# Side-chain changes in a nanobody against a HipA N-terminal subdomain protein

The target is a HipA N-terminal subdomain 1 domain-containing protein.

Target sequence: MLRLKCIGGPLYGQEYSHPYNEFTFLDQHTGKKFVYRKHTLDFKPPQDFFVAESIPRNFAYQLALQVLHSQYLSKN

Starting nanobody, numbered sequentially along the chain: QVQLQESGGGLVQPGGSLRLSCAASGSISSLNLMGWYRQPPGKQREWVATILNNGEKMYADSVKGRFAISRDNAKNTVYLQMNDLKPEDTAVYYCNAGKGRSISWGQGTQVTVSS

A model of the two together, with the target as the first chain:
């Protein structure tokens, strides 16, 4: 069971548990589907996320960095 | 490094509106993204909205249809238009901006929604 933070899309910033490297989230209000795929981003150490497929690769690191840093600031 | 300054916070009644501004010390056109987070009393800082350098906008579900993010590159400013405000929107609102491996945050502006 993978438990990873979601980057982009309607689940951005939330943890999601899923057994596989990909899932589809259905937004019940709009009927839109959002595909999330596991990606390893180059933090030190590297970290895995569920990244919305609609997010261009070059934005994923910054979006992940921002949500991680916001959580760090909340604790400190 | 880009320095950020938020403004426009205040006290407003439920159903009211506020427009937050985030002025940057330099050009925002080269940044990867800019956004807004908020920290409600006693809770963790939570994401609100993001505008990507390509113009795409993303919103948390709790604010969709009520909040609108925009940018003005000529003024190096990002805005958050907040409509139909609710007591649960009460928080310190923080602007942020990022490029590469760097993040800048403003110091925050208080928004209080109360009767």
């Amino acid at each position: 069971m993978l438990r990873l933070k979601c980057i982009g899309g309607p689940l951005y910033g939330q943890e999601y548990s899923h057994p596989y490297n990909e899932f589809t989230f259905l937004d019940q209000h709009t009927g839109k589907k959002f595909v999330y795929r596991k990606h390893t981003l180059d933090f030190k150490p590297p970290q895995d996320f569920f990244v919305a497929e609609s997010i261009p690769r070059n934005f994923a690191y910054q979006l992940a960095l921002q949500v991680l840093h916001s959580q760090y600031l909340s604790k400190n | 490094q880009v320095q950020l300054q938020e403004s426009g916070g205040g006290l407003v009644q439920p159903g009211g509106s506020l427009r937050l501004s985030c002025a940057a010390s330099g050009s925002i056109s080269s940044l990867n993204l800019m956004g807004w987070y908020r920290q409600p009393p006693g809770k963790q800082r939570e994401w609100v909205a993001t505008i990507l350098n390509n113009g795409e906008k993303m919103y948390a579900d709790s604010v969709k249809g009520r909040f609108a993010i925009s940018r003005d590159n000529a003024k190096n400013t990002v805005y958050l238009q907040m409509n139909d405000l609710k007591p649960e929107d009460t928080a310190v609102y923080y602007c942020n901006a990022g490029k590469g491996r760097s993040i800048s945050w403003g110091q925050g502006t208080q928004v209080t929604v109360s009767s």

All structures and binding effects described here are computed, and none has been measured.

## Round 1: K99R

K99R, in the binder's CDR3, ranks about the same as the parent, meaning the best design so far. Lysine only grazes the target's Q62, and arginine does likewise. Exchanging one long, positive side chain for another probably matters little at so marginal a contact. The starting design remains the parent.

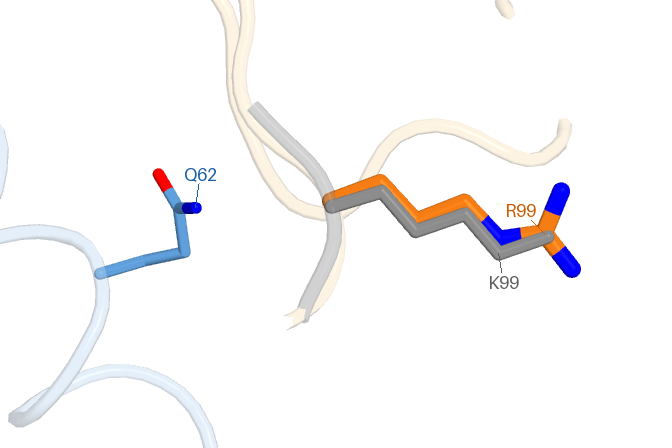
K99R beside target Q62, with the old side chain in gray, the new one in orange and target residues in blue. Only one of the repeated predictions is pictured each time, with dashes for its possible hydrogen bonds; only those that persist from model to model count as bonds in the text.

## Round 2: N32Q

With N32Q in CDR1, predicted affinity increases. The asparagine packs against F59 and Q62 on the target's helix. Glutamine keeps those contacts and adds a hydrogen bond to the backbone of target N58, although the binder's Y37 stops packing on target Q66.

Glutamine carries the same amide as asparagine on a chain one carbon longer, and that extra reach plausibly brings the new partner within range. N32Q is carried forward.

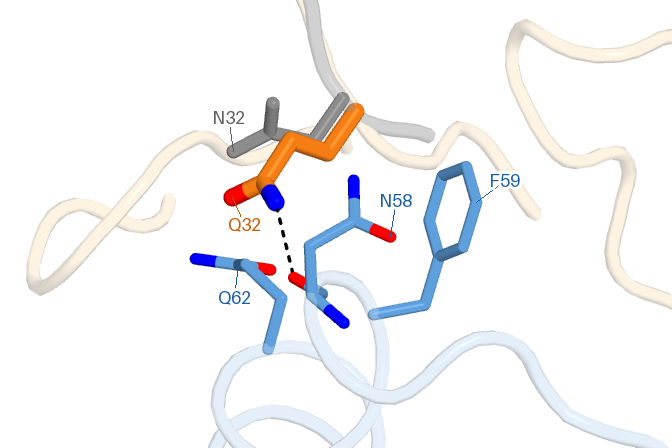
N32Q with target residues N58, F59 and Q62.

## Round 3: G98A and I103L

Together, the CDR3 changes G98A and I103L rank far worse. Glycine 98 only brushes target Q62 and Q66, whereas alanine packs on Q62. Leucine at 103 meets the same target residues as isoleucine: L65, Q66 and H69.

Elsewhere in the binder, Q32 gains a hydrogen bond to Q62, and Y37 and N96 gain packing on Q66, while S102 loses its backbone hydrogen bond to Q62. These shifts do not readily explain so large a drop, and this round cannot assign it to either change. Both are discarded.

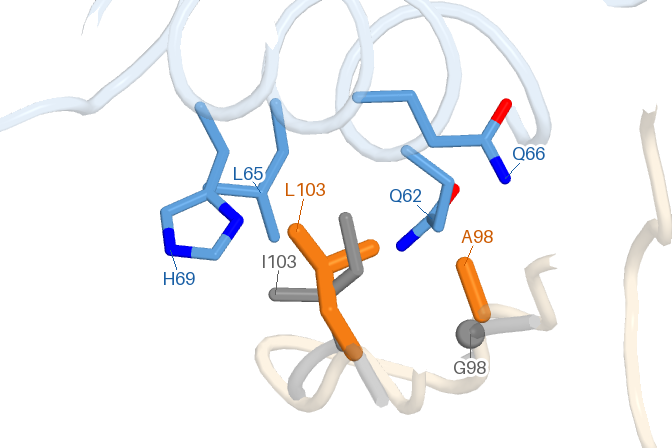
G98A and I103L with target residues Q62, L65, Q66 and H69.

## Round 4: R101K

The predicted effect of R101K, in CDR3, is neutral. Arginine forms a salt bridge with target D42, hydrogen-bonds to that residue's backbone and to target Y61, and packs on Y61. Lysine retains only the packing.

Since the polar contacts disappear at no evident cost, they may contribute little, as often happens when water competes for the same groups. The parent keeps R101.

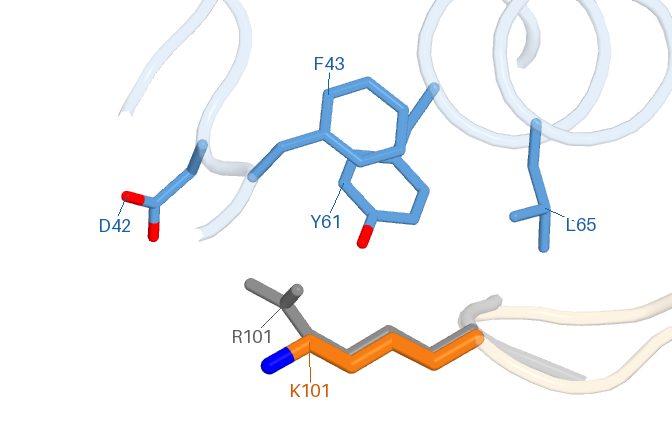
R101K with target residues D42, F43, Y61 and L65.

## Round 5: L33V

L33V, in CDR1, ranks better. Like leucine, valine packs on target Q62, L63 and Q66, but position 33 now also makes a backbone hydrogen bond to Q66. The binder's L52 gains packing on L63 and its N96 on Q66, while its R101 loses the salt bridge to target D42.

A shorter hydrophobic side chain may let this face of the nanobody settle closer to the helix, which would account for its neighbors' new contacts. V33 joins Q32 in the parent.

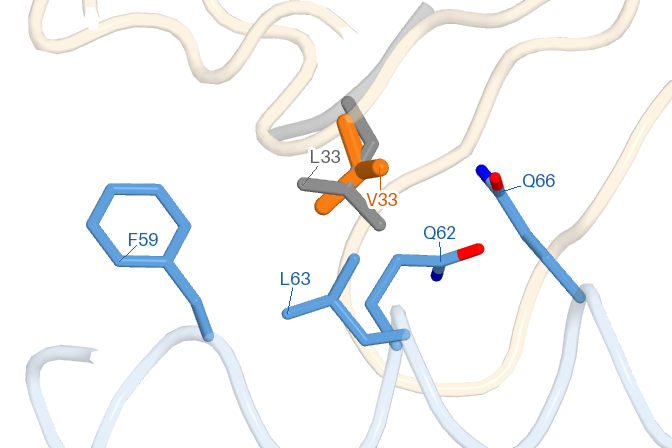
L33V with target residues F59, Q62, L63 and Q66.

## Round 6: I103V

Predicted affinity is essentially unchanged by I103V in CDR3. Isoleucine lies against target L65, Q66 and H69. Valine, one carbon smaller, keeps L65 and Q66 but no longer reaches H69, and the binder's N96 loses its packing on Q66. The remaining hydrophobic contact appears sufficient, but it offers no advantage, so I103 stays.

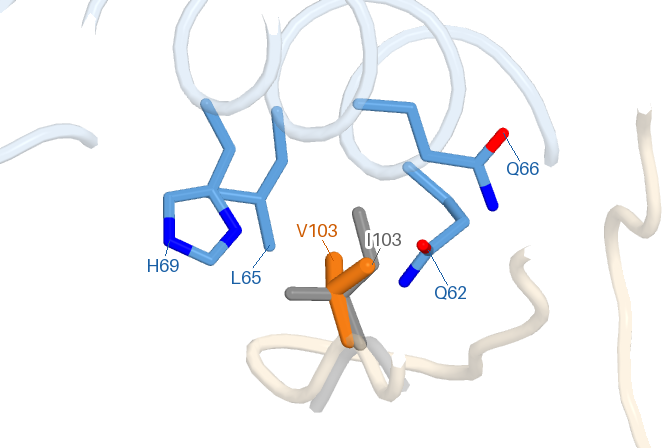
I103V with target residues Q62, L65, Q66 and H69.

## Round 7: G98Y

G98Y has a strongly negative predicted effect. The parent's glycine sits at the very limit of contact with target Q62 and Q66. With tyrosine there, the complex cannot be modelled reliably, so there are no new contacts to compare.

A large ring may not fit between CDR3 and the helix, or the loop may need a backbone shape that glycine adopts most easily. The change is dropped.

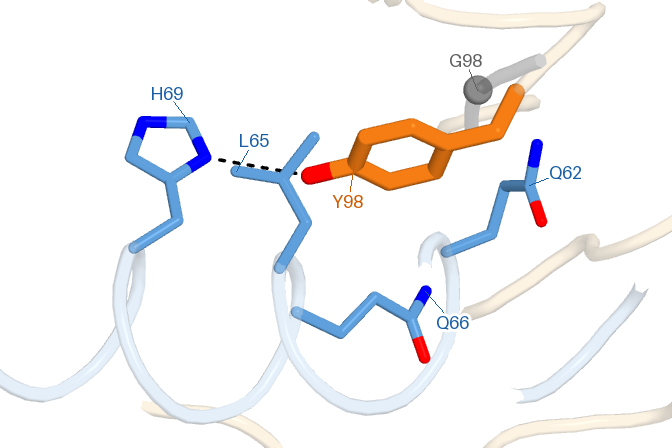
G98Y with target residues Q62, L65, Q66 and H69.

## Round 8: I103G

The design with I103G ranks far worse. Glycine removes the side chain that packs on target L65, Q66 and H69, and no dependable binding pose emerges.

Valine is tolerated here, so the position seems to need some hydrophobic bulk without requiring isoleucine itself. Glycine may also make the end of CDR3 too flexible. The parent is retained.

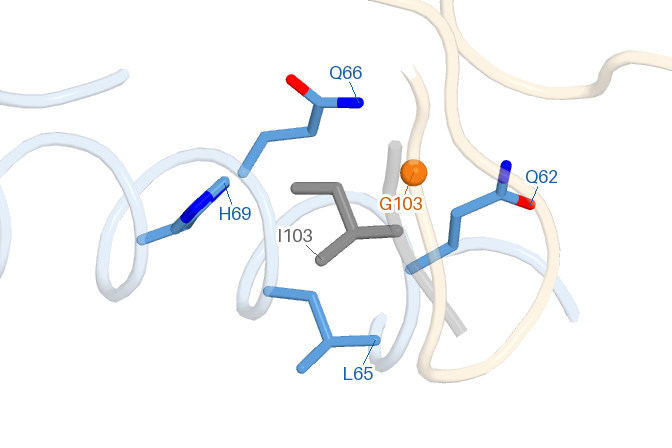
I103G with target residues Q62, L65, Q66 and H69.

## Round 9: R101K and S102N

Combining R101K with S102N in CDR3 leaves the ranking about level. Lysine again packs on target Y61 while giving up arginine's hydrogen bonds to Y61 and the backbone of target D42.

At binder position 102, asparagine makes the same backbone hydrogen bond to target Q62 as serine. A bond made by the main chain can survive a change of side chain, which likely explains the tolerance. Neither change is kept.

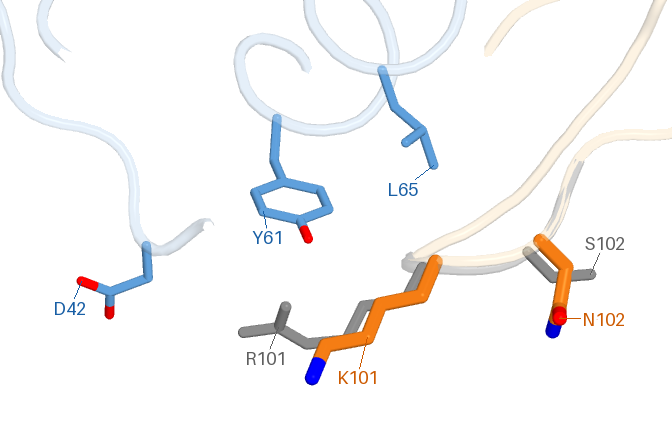
R101K and S102N with target residues D42, Y61 and L65.

## Round 10: V33I

Predicted affinity decreases with V33I in CDR1. Isoleucine keeps valine's packing on target Q62, L63 and Q66 and also reaches F59. However, the backbone hydrogen bond to Q66 is lost, as is the packing of the binder's L52 on L63.

Both of those contacts are also absent with leucine at 33. This suggests that either larger side chain holds the surfaces slightly apart, and that touching another residue does not compensate. V33 stays.

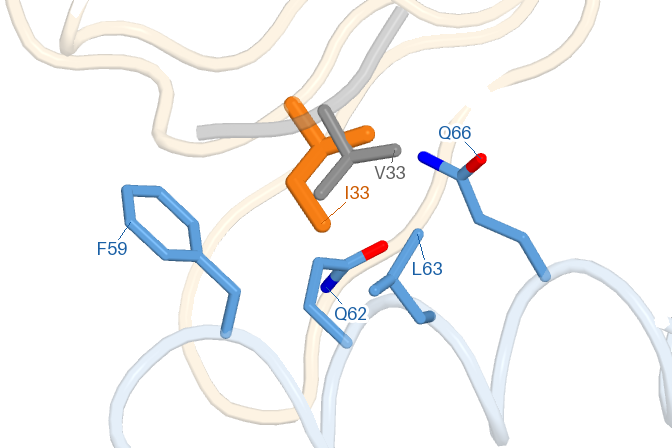
V33I with target residues F59, Q62, L63 and Q66.

## Round 11: R101N

R101N makes no appreciable difference to the ranking. Asparagine both packs on and hydrogen-bonds to target Y61, as arginine does, but it lacks the bond to the backbone of target D42.

Arginine, lysine and uncharged asparagine all perform alike, so neither positive charge nor contact with D42 seems necessary. What they share is packing on Y61. The parent is unchanged.

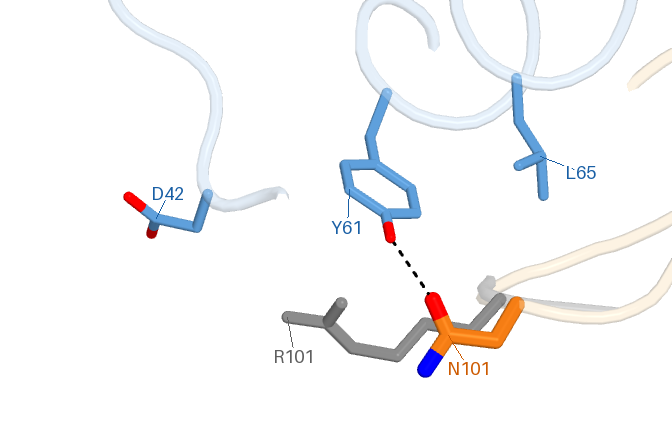
R101N with target residues D42, Y61 and L65.

## Round 12: I103L

On its own, I103L has a neutral predicted effect. Leucine covers target L65, Q66 and H69 just as isoleucine does, consistent with a site that accepts several aliphatic shapes.

This points to G98A as the likely cause of the drop in round 3, although the parent has since gained V33. If so, even a methyl group is unwelcome at binder position 98. I103 is retained.

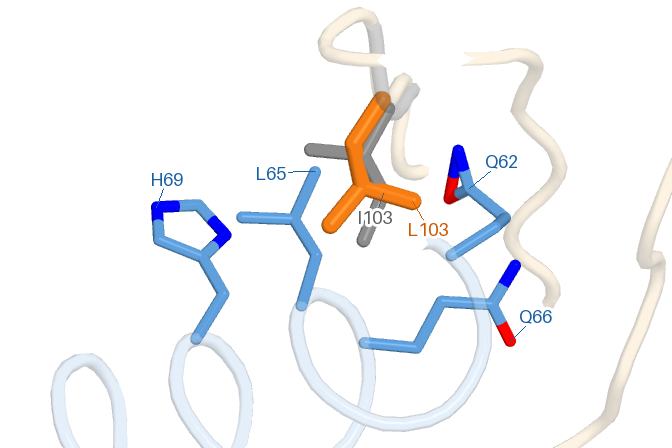
I103L with target residues Q62, L65, Q66 and H69.

## Round 13: K57L and N96V

The pair K57L, in CDR2, and N96V, in CDR3, ranks better. Neither lysine nor leucine at 57 makes a lasting contact with the target. At 96, asparagine hydrogen-bonds to and packs on target Q66, while valine keeps only the packing. The binder's framework also gains contacts: Y37 hydrogen-bonds to the backbone of target V67, and W105 packs on target H69.

Valine suits a β-strand and costs less to bury than an amide, so it may help seat the framework against the helix. Neither change is tested alone, however, and an indirect effect of L57 remains possible. Both are carried forward.

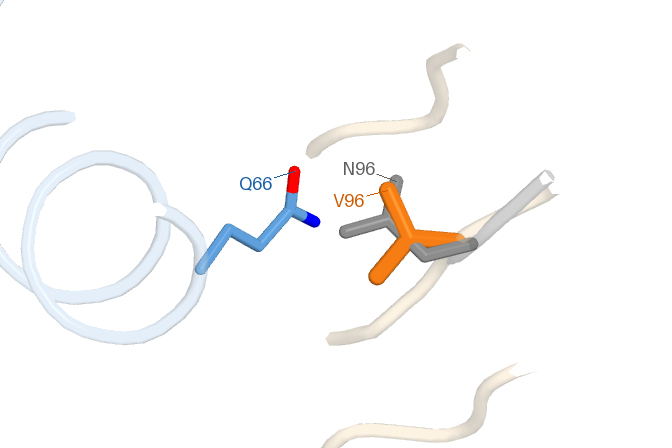
N96V with target residue Q66.

## Round 14: G98D

With G98D, predicted affinity decreases sharply. Glycine lightly touches target Q62 and Q66, whereas the aspartate variant yields no trustworthy pose.

Aspartate is much smaller than tyrosine and chemically very different, yet fares similarly. The likeliest common problem is having a side chain here at all, whether through crowding or a change in loop shape. G98 stays.

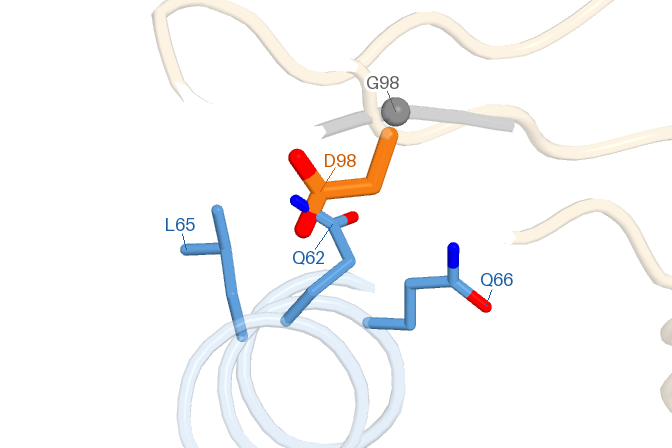
G98D laid onto the parent's pose, with target residues Q62, L65 and Q66.

## Round 15: N54D and I103G

N54D in CDR2, paired with I103G in CDR3, ranks far worse. Asparagine 54 packs on target F59, but aspartate holds no stable contact. Glycine 103 gives up the packing on target L65, Q66 and H69 and merely skims Q62.

I103G alone causes a large drop in round 8 and could account for this one. A negative charge may also be a poor neighbor for the F59 ring, but its effect cannot be separated. Neither change is adopted.

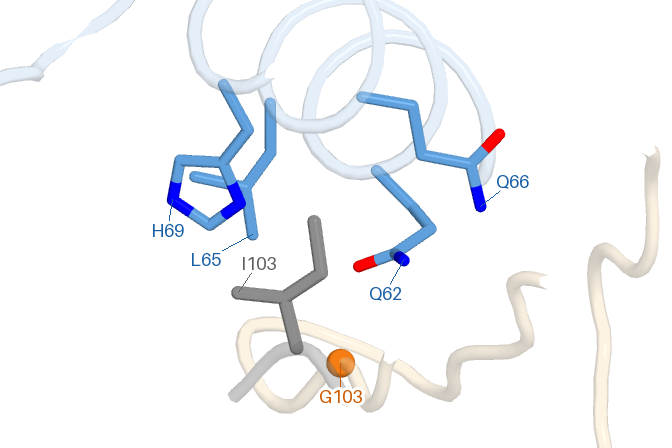
I103G with target residues Q62, L65, Q66 and H69.

## Round 16: V96T and G98L

The predicted effect of V96T with G98L, both in CDR3, is strongly negative. Threonine keeps valine's packing on target Q66 and adds a hydrogen bond to it. Leucine 98 packs on target Q62, L65 and Q66, where glycine hardly makes contact.

The losses appear in CDR1. The binder's V33 loses both its packing on Q66 and its backbone hydrogen bond to it, and Q32 trades its bond to the backbone of target N58 for one to Q62. Leucine may wedge against the helix and displace CDR1, which would fit the other results at 98, though a contribution from T96 cannot be excluded. The parent stands.

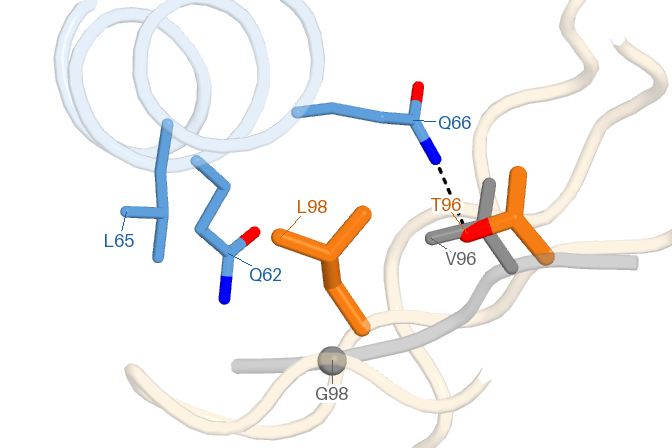
V96T and G98L with target residues Q62, L65 and Q66.

## Round 17: E56D and G98R

Predicted affinity falls steeply when E56D in CDR2 accompanies G98R in CDR3. In the parent, E56 only grazes target S54, I55 and P56, and G98 only grazes target Q62 and Q66. The variant has no reliable pose from which to read contacts.

Shortening a peripheral acidic side chain is a mild change, so the bulky arginine at 98 is the likelier cause, although the two are not separated. Both are discarded.

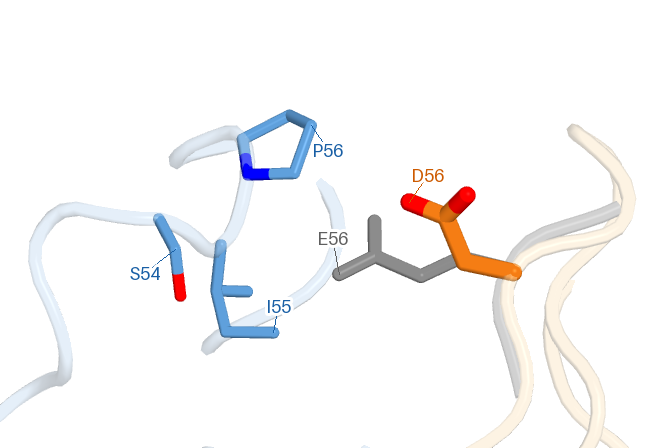
E56D laid onto the parent's pose, with target residues S54, I55 and P56.

## The final design and what the target wants

The best design is the one from round 13, carrying N32Q, L33V, K57L and N96V. It ranks far better than the start, and its interface is predicted with confidence.

Final sequence: QVQLQESGGGLVQPGGSLRLSCAASGSISSLQVMGWYRQPPGKQREWVATILNNGELMYADSVKGRFAISRDNAKNTVYLQMNDLKPEDTAVYYCVAGKGRSISWGQGTQVTVSS

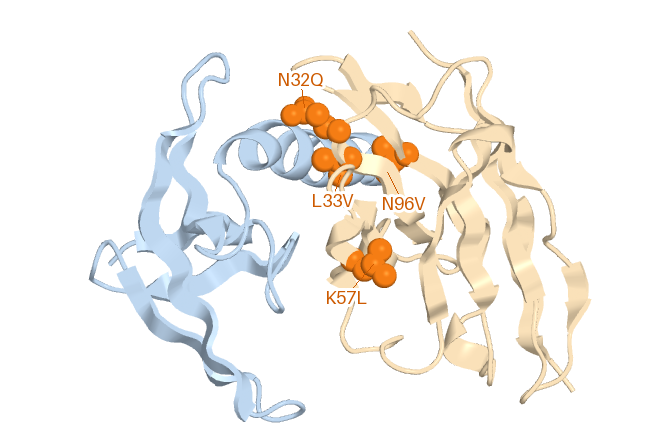
The whole final complex, with the target in pale blue, the binder in pale orange and the side chains that differ from the start as orange spheres.

The predictions favor a binder that lies closely along the target's helix from N58 to S74. At binder position 32 they favor glutamine, which reaches the N58 backbone. At 33 they prefer valine to leucine or isoleucine, packing on Q62, L63 and Q66. Valine at 96, against Q66, is favored in combination with L57. Position 103 calls for an aliphatic side chain against L65 and Q66, with isoleucine, leucine and valine all acceptable.

Other modelled contacts surround this core, most of them untested by substitution. The binder's L52, N53 and N54 pack on target F59, L52 and M58 pack on L63, and the G100 backbone hydrogen-bonds to Q62. Framework residues Y37, Q44, R45 and W105 cover the helix from Q66 to S74. Beyond the helix, binder W47 rests on target Y12 and binder K64 forms a salt bridge with target D27.

Binder positions 99, 101 and 102 tolerate the polar replacements tried, without predicted gain. The predictions argue most strongly against replacing G98 or stripping the side chain from position 103. Overall, they favor a close fit to the helix over added bulk, even when a larger side chain touches more of the target.